# Mutating a nanobody against an HPt domain

The target is an HPt (histidine-containing phosphotransfer) domain-containing protein from Oligoflexales.

Target sequence: MSVAVRKEQFEDHPILDAAKLQSIKDLADGDDEFFSELTDLFFERAPLLLGEMQSSLSEADAGKFERSSHALKGTSGNLGAMKMMKICEELETMGRNNSLDGAQDLLDELQQIYPLTEKELKDHWL

Starting nanobody: QVKLEESGGGLVQAGGSLRLSCAASERISNIQVTAWFRQAPGAEREFVAVIFSRSGRTYYADSVKGRFTISRDNAKVTVYLQMNNLKREDTAVYFCAVDGGSGSSSSDGFLDYWGQGTQVTVSS

Predicted complex (target, then binder):
């Protein structure tokens, strides 16, 4: 499957799931510090995991690639970052199957989506 | 696979105290968020308290602020919920939950792993 076809595959997923984010934001009776600390954890973890995914891909370490993809999938899904989560799910599957052809293109796309996700969170939710 | 086990529930008179514990079945080095939720019969599950492992910061639902305290032990293996000045309205099954990184899309929000729950019953 080409990179262009995979990019269209993910276009149906929003950068952020607004309903899920609102339900999370309403926890702790809408405490803004709770929500901001939760998003700060994501802002700390996501770049580290992206770096781990890149280094593991460069080393052809499919097991490490799978585990770091799985971790970023979880962190993204927990905040409703659905586009990132779905890309990570595909990358995780590639690592699990030890079939990394095309993984670099998807990781490049993920690295472009992360700053858009960060900006959307900062501009509309924080 | 991570399994969580709550303990410390029971029957207590209003005004009394209980201490709940939540333990993971194995060491989990990347747990960064642990929370307590509760569910009364016929009600939706509601947030109670959360602790962030790295910062140690805690956040509470307004209904329990000043009465409940979430904490971790020095080994960072067990999380506690100290419940003081208990009220009849606190009667519920209490669940602990953690961020385990799986990306669950469950209706429970941002946490992946949940315990089976422990019953707390506050009598008048």
């Amino acid at each position: 499957m080409s990179v262009a076809v995979r990019k269209e595959q993910f276009e149906d997923h929003p950068i952020l799931d607004a309903a899920k984010l609102q339900s999370i934001k309403d926890l702790a009776d809408g405490d803004d510090e709770f929500f901001s600390e939760l998003t700060d954890l994501f802002f700390e973890r996501a770049p580290l995991l992206l770096g781990e995914m890149q280094s593991s891909l460069s080393e052809a370490d499919a097991g490490k690639f799978e585990r770091s993809s799985h971790a970023l999938k979880g962190t993204s899904g927990n905040l409703g970052a659905m586009k990132m989560m779905k890309i990570c799910e595909e990358l995780e599957t590639m690592g699990r199957n030890n079939s990394l052809d095309g993984a670099q293109d998807l990781l490049d796309e993920l690295q472009q989506i992360y700053p858009l996700t960060e900006k959307e969170l900062k501009d509309h939710w924080l | 696979q991570v399994k969580l086990e709550e303990s410390g529930g029971g029957l207590v008179q209003a005004g009394g105290s209980l201490r709940l514990s939540c333990a993971a079945s194995e060491r989990i080095s990347n747990i960064q968020v642990t929370a307590w939720f509760r569910q009364a019969p016929g009600a939706e599950r509601e947030f109670v308290a959360v602790i962030f492992s790295r910062s140690g910061r805690t956040y509470y639902a307004d209904s329990v602020k000043g009465r409940f305290t979430i904490s971790r032990d020095n080994a960072k293996v067990t999380v506690y919920l100290q419940m003081n000045n208990l009220k009849r309205e606190d009667t519920a099954v209490y669940f602990c939950a953690v961020d385990g990184g799986s990306g669950s899309s469950s209706s429970d929000g941002f946490l992946d792993y949940w315990g089976q729950g422990t019953q707390v019953t506050v009598s008048s």

All structures and effects on binding described here come from computation, not from experiment.

## D99K and S104I

Do D99K and S104I compromise recognition of the target?

Prediction: Yes, recognition is severely compromised, and the starting design remains the running best.

Asp99, in the binder's CDR3, forms a salt bridge with target Arg45. Lysine reverses the charge, plausibly turning attraction into repulsion. Binder Ser104 has no stable contact to lose, though isoleucine there could also do harm. The mutant cannot be placed reliably on the target, so its contacts are unknown.

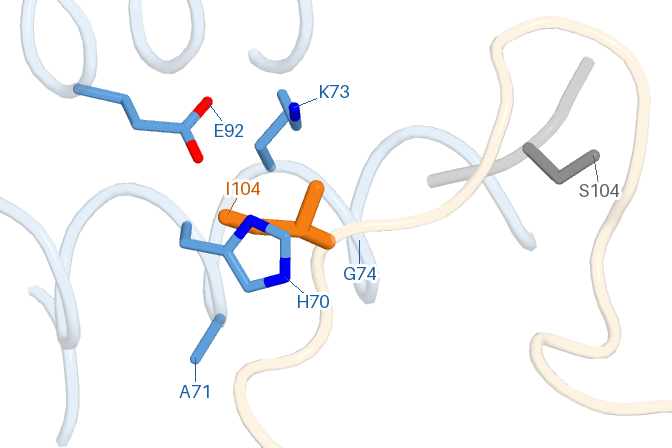
S104I overlaid on the earlier pose near target His70, Lys73 and Gly74, with the old side chain gray, the new one orange and target residues blue. The close-ups each come from a single predicted structure, whose polar contacts are dashed; the description keeps to bonds found in a majority of the models.

## Q32D and Y59W

Would you expect Q32D and Y59W to destabilise the binder–target complex?

Prediction: No, stability likely stays about the same, and neither mutation is kept.

In CDR1, Asp32 retains glutamine's contact with target Leu41, forms a salt bridge with Arg45 and hydrogen-bonds to Asn78. In CDR2, Trp59 lies against target Asp31, Glu33 and Phe34 as tyrosine does and adds Ala28, but its hydrogen bond goes to Asp31 instead of Glu37. The binder shifts, and the gains and losses appear to cancel.

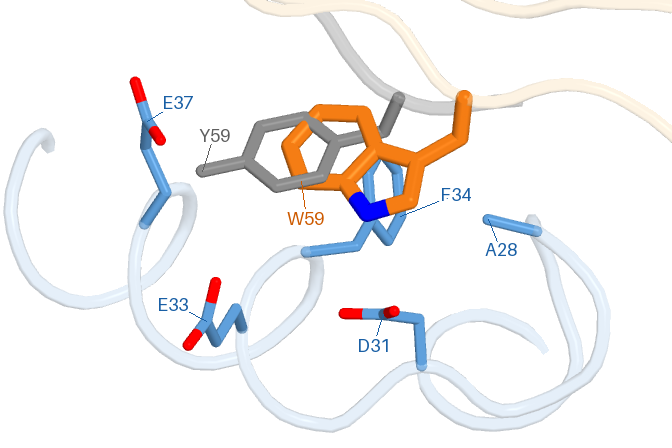
Y59W beside target Ala28, Asp31, Glu33, Phe34 and Glu37.

## G100A, G103Q, S107G and G109L

Rate G100A, G103Q, S107G and G109L as a set: helps, hurts, or neutral?

Prediction: Helps. This mutant becomes the running best.

All four lie in CDR3. Where binder Gly109 only grazes target Lys20, leucine supplies a side chain that rests against target Ser23. Binder Gln103 and Gly107 make only glancing contacts, and Ala100 makes no lasting one. The added packing may explain the gain, but so might a change in loop shape.

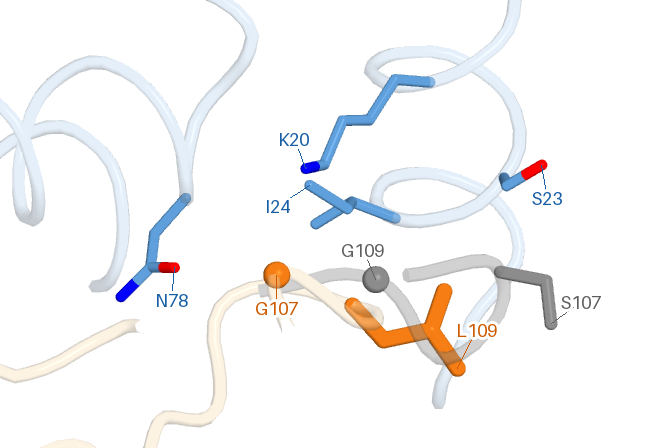
G109L and S107G near target Lys20, Ser23, Ile24 and Asn78.

## S102R and L111A

I only have budget for mutants that improve binding. Does S102R with L111A qualify?

Prediction: It qualifies; binding goes up, and both CDR3 mutations are carried forward.

Local contacts do not explain this: binder Arg102 touches target Ala71 less than serine does, and Ala111 gives up leucine's faint contact with target Asn78. The benefit may come from a shift in pose. Binder Gln32 gains a hydrogen bond to target Arg45, and binder Arg57 a salt bridge to target Glu33, although other contacts go, including that of binder Phe37 with target Leu27.

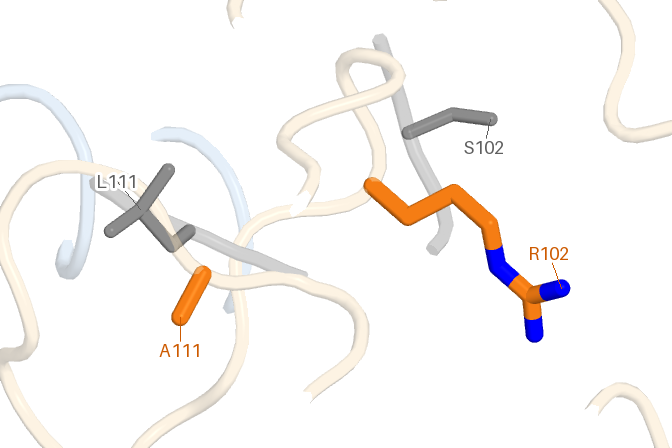
S102R and L111A, with the old binder overlaid on the new pose and no target residue near enough to draw.

## F52G and G101S

Would the mutant carrying F52G and G101S outcompete the running best for the target?

Prediction: No, plausibly it would lose by a wide margin.

Phe52 in CDR2 sets its ring against target Phe34, Glu37 and Leu38, whereas Gly101 in CDR3 merely brushes target Arg45. No dependable pose emerges for the mutant. Stripping the ring from a largely hydrophobic patch is the likelier cause, though the mutations are not tested separately.

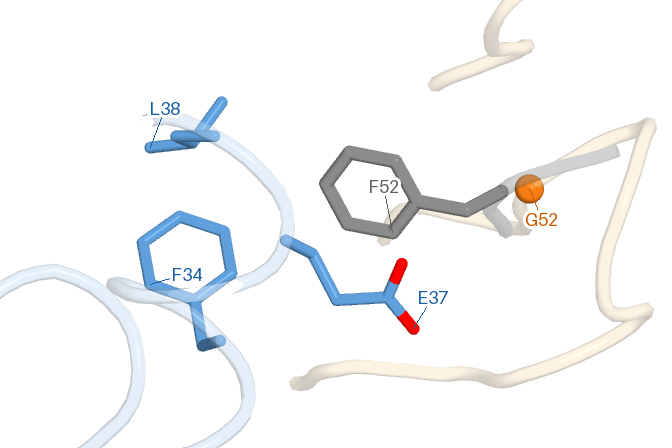
F52G overlaid on the earlier pose, with target Phe34, Glu37 and Leu38.

## S55R and S104L

Do S55R and S104L compromise recognition of the target?

Prediction: Yes, recognition suffers greatly.

Ser55 in CDR2 hydrogen-bonds to target Glu37, and Ser104 in CDR3 skims target His70 and Gly74. Arginine might seem a good partner for glutamate, but it may be too long for a site that a short hydroxyl already reaches. The mutant's placement is uncertain, and the bulkier leucine could share the blame.

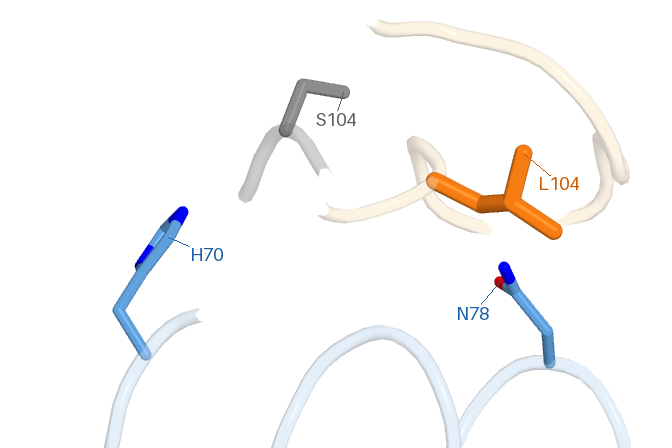
S104L overlaid on the earlier pose, with target His70 and Asn78.

## F52M and S55D

Would you expect F52M and S55D to destabilise the complex?

Prediction: Yes, the complex is likely to be strongly destabilised.

Both CDR2 positions face the same target helix. Methionine is hydrophobic but lacks the flat ring that meets target Phe34 and Leu38, while aspartate puts a negative charge where serine bonds to target Glu37. Either could explain why the mutant finds no convincing pose.

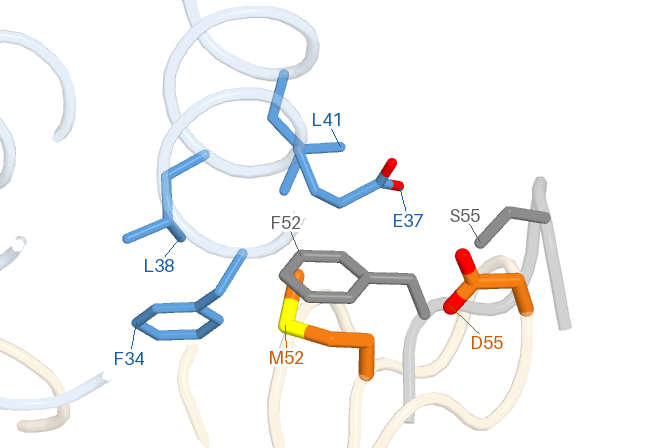
F52M and S55D with target Phe34, Glu37, Leu38 and Leu41.

## S55R and S105Y

Rate S55R with S105Y: helps, hurts, or neutral?

Prediction: Hurts, and badly.

Binder Arg55 loses serine's hydrogen bond to target Glu37 and finds no steady partner. In CDR3, Tyr105 trades a backbone hydrogen bond with target His70 for packing against Gly77. The hydrogen bond from binder Tyr59 to target Glu37 also goes, as does the salt bridge from binder Lys65 to target Asp29. Two poor mutants now share S55R, which suggests that opposite charge alone does not suit this site.

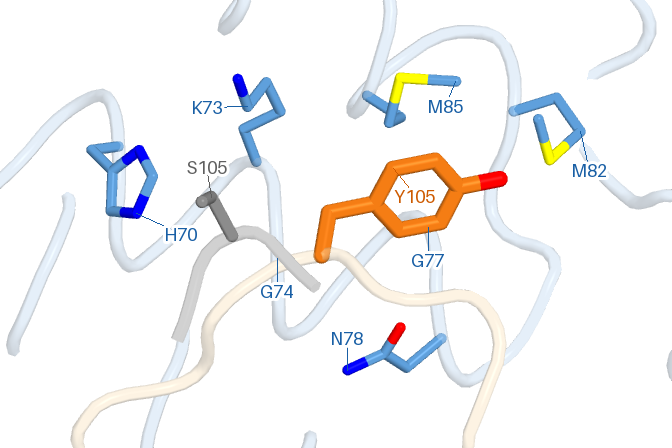
S105Y among target His70, Lys73, Gly74, Gly77 and Asn78.

## F52R and G101L

With a budget only for improved binding, does F52R with G101L qualify?

Prediction: It doesn't; binding drops sharply.

Arginine replaces the ring of binder Phe52 with a charged group that is probably costly to bury beside target Phe34 and Leu38, even with Glu37 nearby. Binder Leu101 adds bulk where glycine hardly meets target Arg45. Without a trustworthy pose, neither new side chain can be assigned contacts.

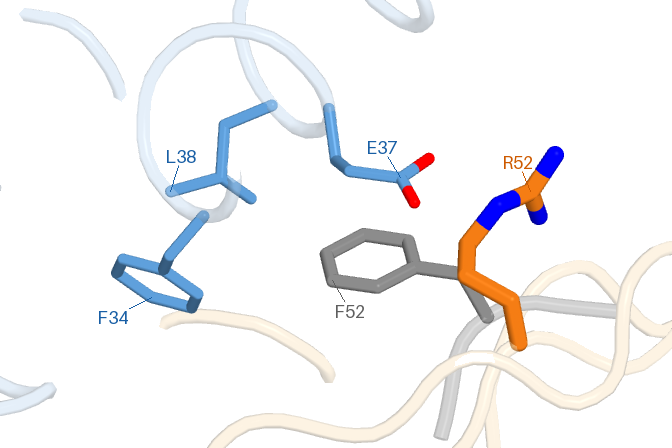
F52R overlaid on the earlier pose, with target Phe34, Glu37 and Leu38.

## D108G and F110I

Would the mutant carrying D108G and F110I outcompete the running best?

Prediction: No, plausibly it would lose.

Phe110 in CDR3 contacts both target Phe34 and Leu38, but the smaller isoleucine reaches only Leu38. Binder position 108 grazes target Asn78 before and after. Binder Gln103 also loses its contacts with target Ala71, Thr75 and Asn78, so thinner hydrophobic packing and a disturbed loop may both contribute.

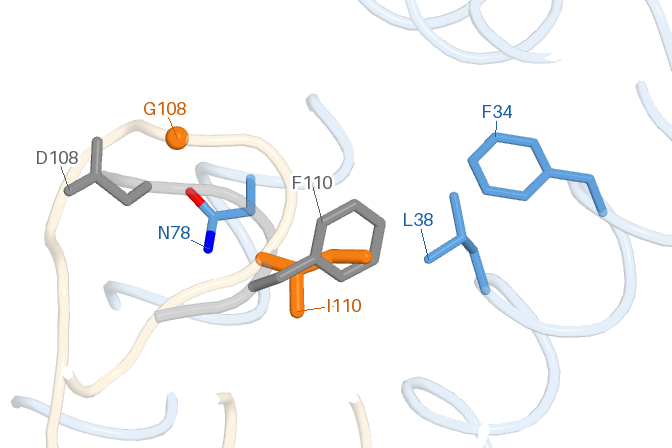
F110I and D108G with target Phe34, Leu38 and Asn78.

## R102S, Q103G, G107S and D112T

Do R102S, Q103G, G107S and D112T compromise recognition of the target?

Prediction: Yes, recognition is compromised.

In the running best, binder Gln103 lies against target Ala71 and Thr75 and hydrogen-bonds to Asn78, with a backbone bond to His70. Glycine here keeps only faint contacts. The other three CDR3 positions touch the target little or not at all, before or after. The glutamine is the most visible loss, but among four simultaneous mutations it need not be the cause.

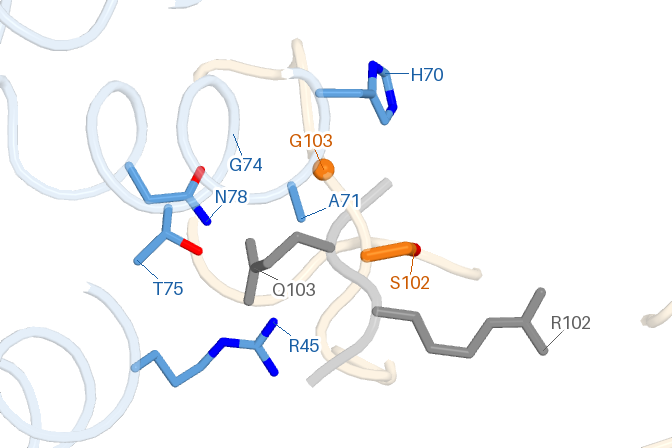
Q103G and R102S near target His70, Ala71, Thr75 and Asn78.

## R57S and Y59N

Would you expect R57S and Y59N to destabilise the complex?

Prediction: Yes, the complex is likely far less stable.

In CDR2, Arg57 forms a salt bridge with target Glu33. Binder Tyr59 spreads over target Asp31, Glu33, Phe34 and Glu37, hydrogen-bonding to the last. Serine has no charge and asparagine no ring, so they probably cannot hold this acidic stretch. The mutant has no well-defined pose.

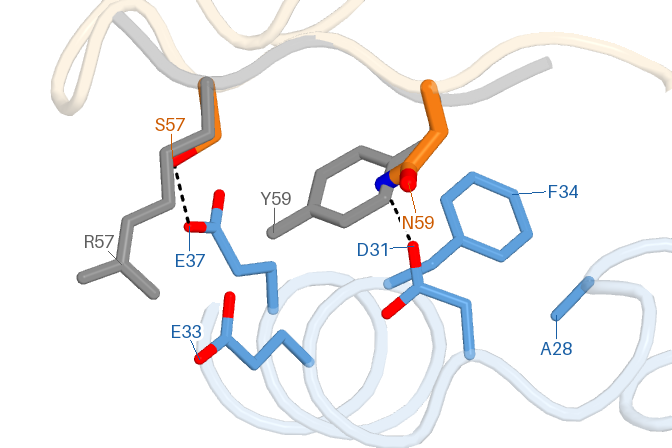
Y59N and R57S with target Asp31, Glu33, Phe34 and Glu37.

## F52Y, Y59L, G107D and L109T

Rate F52Y, Y59L, G107D and L109T as a set: helps, hurts, or neutral?

Prediction: Hurts, by a large margin.

In CDR2, Tyr52 adds a hydroxyl to the ring that faces target Phe34 and Leu38, and Leu59 cannot make tyrosine's hydrogen bond to target Glu37. In CDR3, threonine replaces a leucine that now leans on target Asn78, and aspartate replaces a flexible glycine with little contact. The mutant cannot be positioned with confidence, and no single cause can be picked out.

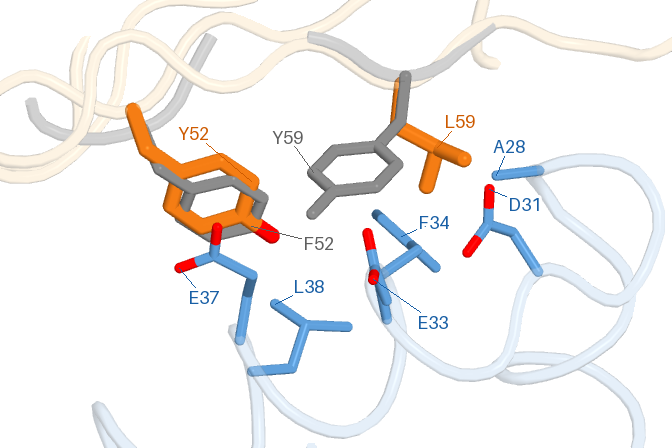
Y59L and F52Y overlaid on the earlier pose, with target Asp31, Glu33, Phe34, Glu37 and Leu38.

## R54K and Q103G

I can only afford mutants that improve binding. Does R54K with Q103G qualify?

Prediction: It qualifies; binding goes up, and this mutant becomes the running best.

Lys54 in CDR2 preserves arginine's salt bridge with target Glu44. Binder Gly103 gives up glutamine's contacts with target Ala71, Thr75 and Asn78, but this time retains the backbone hydrogen bond to His70. The contacts do not explain the gain, although they suggest that the glutamine side chain is dispensable.

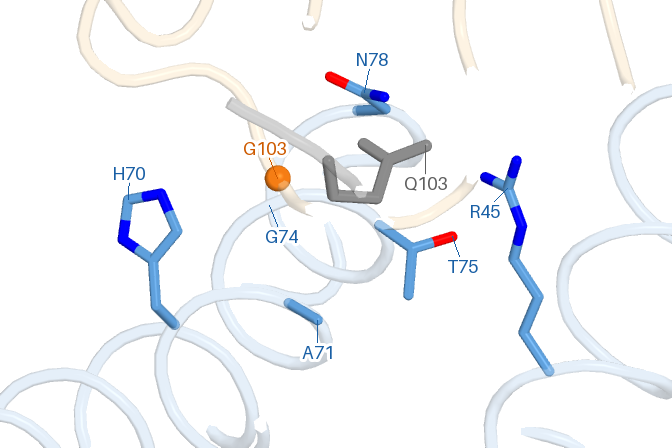
Q103G with target His70, Ala71, Gly74, Thr75 and Asn78.

## V33I, R57K, A100R and R102D

Would the mutant carrying V33I, R57K, A100R and R102D outcompete the running best?

Prediction: No, plausibly it would lose.

The contacts point the other way. Ile33 in CDR1 meets target Leu41 more fully than valine, and Lys57 in CDR2 forms a salt bridge with target Glu33, which arginine now only brushes. Binder positions 100 and 102 stay at the fringe. One possible cost is that binder Arg100 brings positive charge near target Arg45; another is the charge reversal at 102.

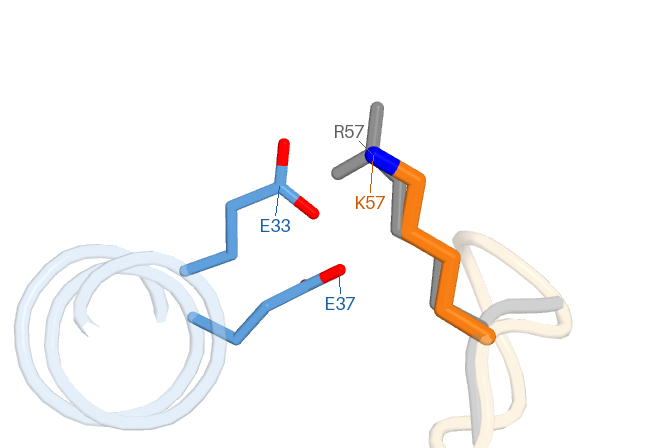
R57K beside target Glu33 and Glu37.

## D99T and G103T

Do D99T and G103T compromise recognition of the target?

Prediction: Yes, recognition is heavily compromised.

Neutral threonine cannot replace the salt bridge from binder Asp99 to target Arg45. At binder position 103, its branched side chain may also restrict the backbone where glycine bonds to target His70. Both explanations are tentative, since the mutant yields no reliable pose.

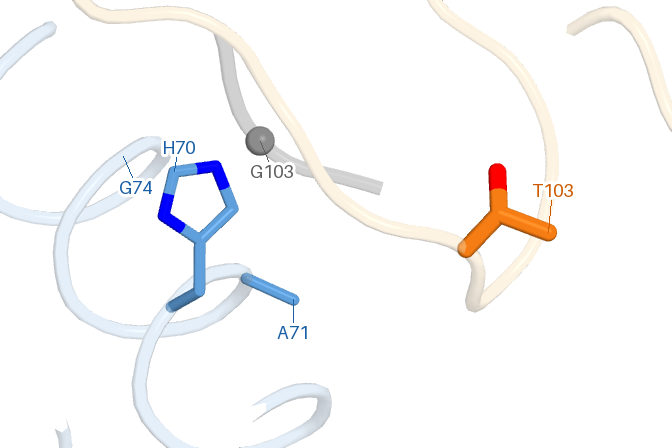
G103T overlaid on the earlier pose, with target His70, Ala71 and Gly74.

## F52L and D99L

Would you expect F52L and D99L to destabilise the complex?

Prediction: Yes, the complex is likely to be greatly destabilised.

Binder Leu52 still touches target Phe34 and Glu37 but misses Leu38. Binder Leu99 rests against target Asn78, and the salt bridge to Arg45 is gone. The pose shifts, and binder Gln32 loses its hydrogen bond to that same arginine. Leucine apparently cannot make up for the ring, the charge, or both.

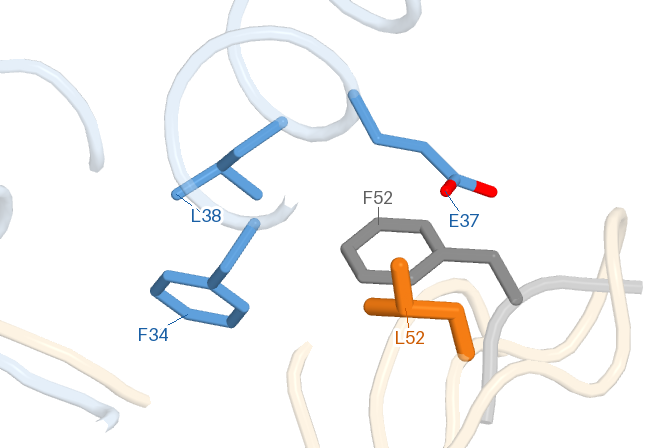
F52L with target Phe34, Glu37 and Leu38.

## R102I and G107S

Rate R102I with G107S: helps, hurts, or neutral?

Prediction: Hurts severely, so the running best stands.

Binder Arg102 only skims target His70 and Ala71, and binder Gly107 target Asn78; neither replacement makes a lasting contact. Such small losses hardly explain the outcome. Farther away, binder Tyr59 lets go of target Glu37 and framework Phe47 of target Ala28, suggesting that changes in CDR3 can affect how the whole nanobody sits.

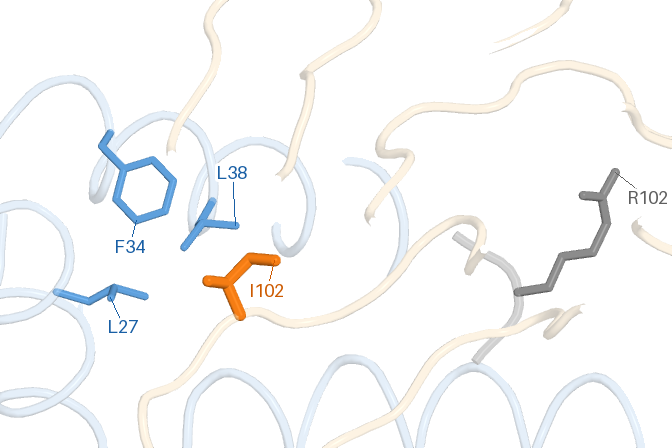
R102I, with the old binder overlaid on the new pose and target Leu27, Phe34 and Leu38 drawn.

## What this target wants from a binder

The best design overall is the one reached with R54K and Q103G. It differs from the start by R54K, G100A, S102R, S107G, G109L and L111A, with position 103 back at glycine. It is predicted to bind far better than the starting nanobody, through a confidently modelled interface.

Final nanobody: QVKLEESGGGLVQAGGSLRLSCAASERISNIQVTAWFRQAPGAEREFVAVIFSKSGRTYYADSVKGRFTISRDNAKVTVYLQMNNLKREDTAVYFCAVDAGRGSSSGDLFADYWGQGTQVTVSS

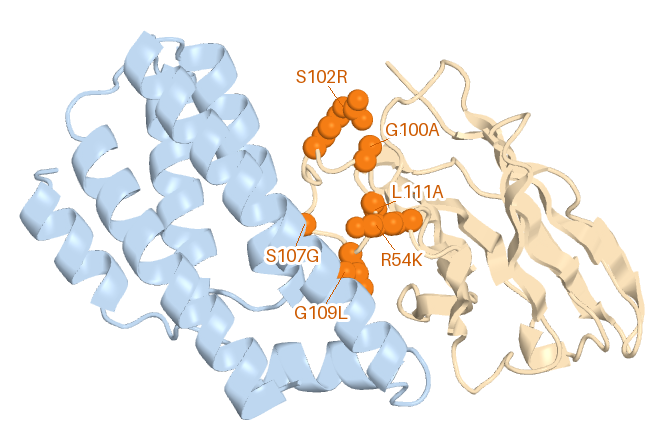
The final complex, with the target pale blue, the binder pale orange and side chains that differ from the start as orange spheres.

The predictions favor aromatic cover for target Phe34 and Leu38, supplied by binder Phe52 and Phe110. Binder Val50 adds to the contact with target Phe34, and binder Phe47 covers target Leu27 and Ala28. Binder position 59 also appears to need a ring: tyrosine is retained, and tryptophan is tolerated alongside Q32D.

Around this core, they favor well-placed polar partners. Target Arg45 pairs with binder Asp99 and Gln32, target Glu37 with the hydroxyls of binder Ser55 and Tyr59, and target Glu44 and Asp29 with binder Lys54 and Lys65, respectively. In CDR3, Gly103 makes a backbone bond to target His70 and Leu109 meets target Asn78, while binder Arg102 and Gly107 seem worth keeping despite little direct contact.

The predictions disfavor replacing binder Phe52, removing the negative charge at 99, putting a charge at 55, or giving up the rings at 59 and 110. Because every mutant combines mutations, each of these single-position preferences remains an inference.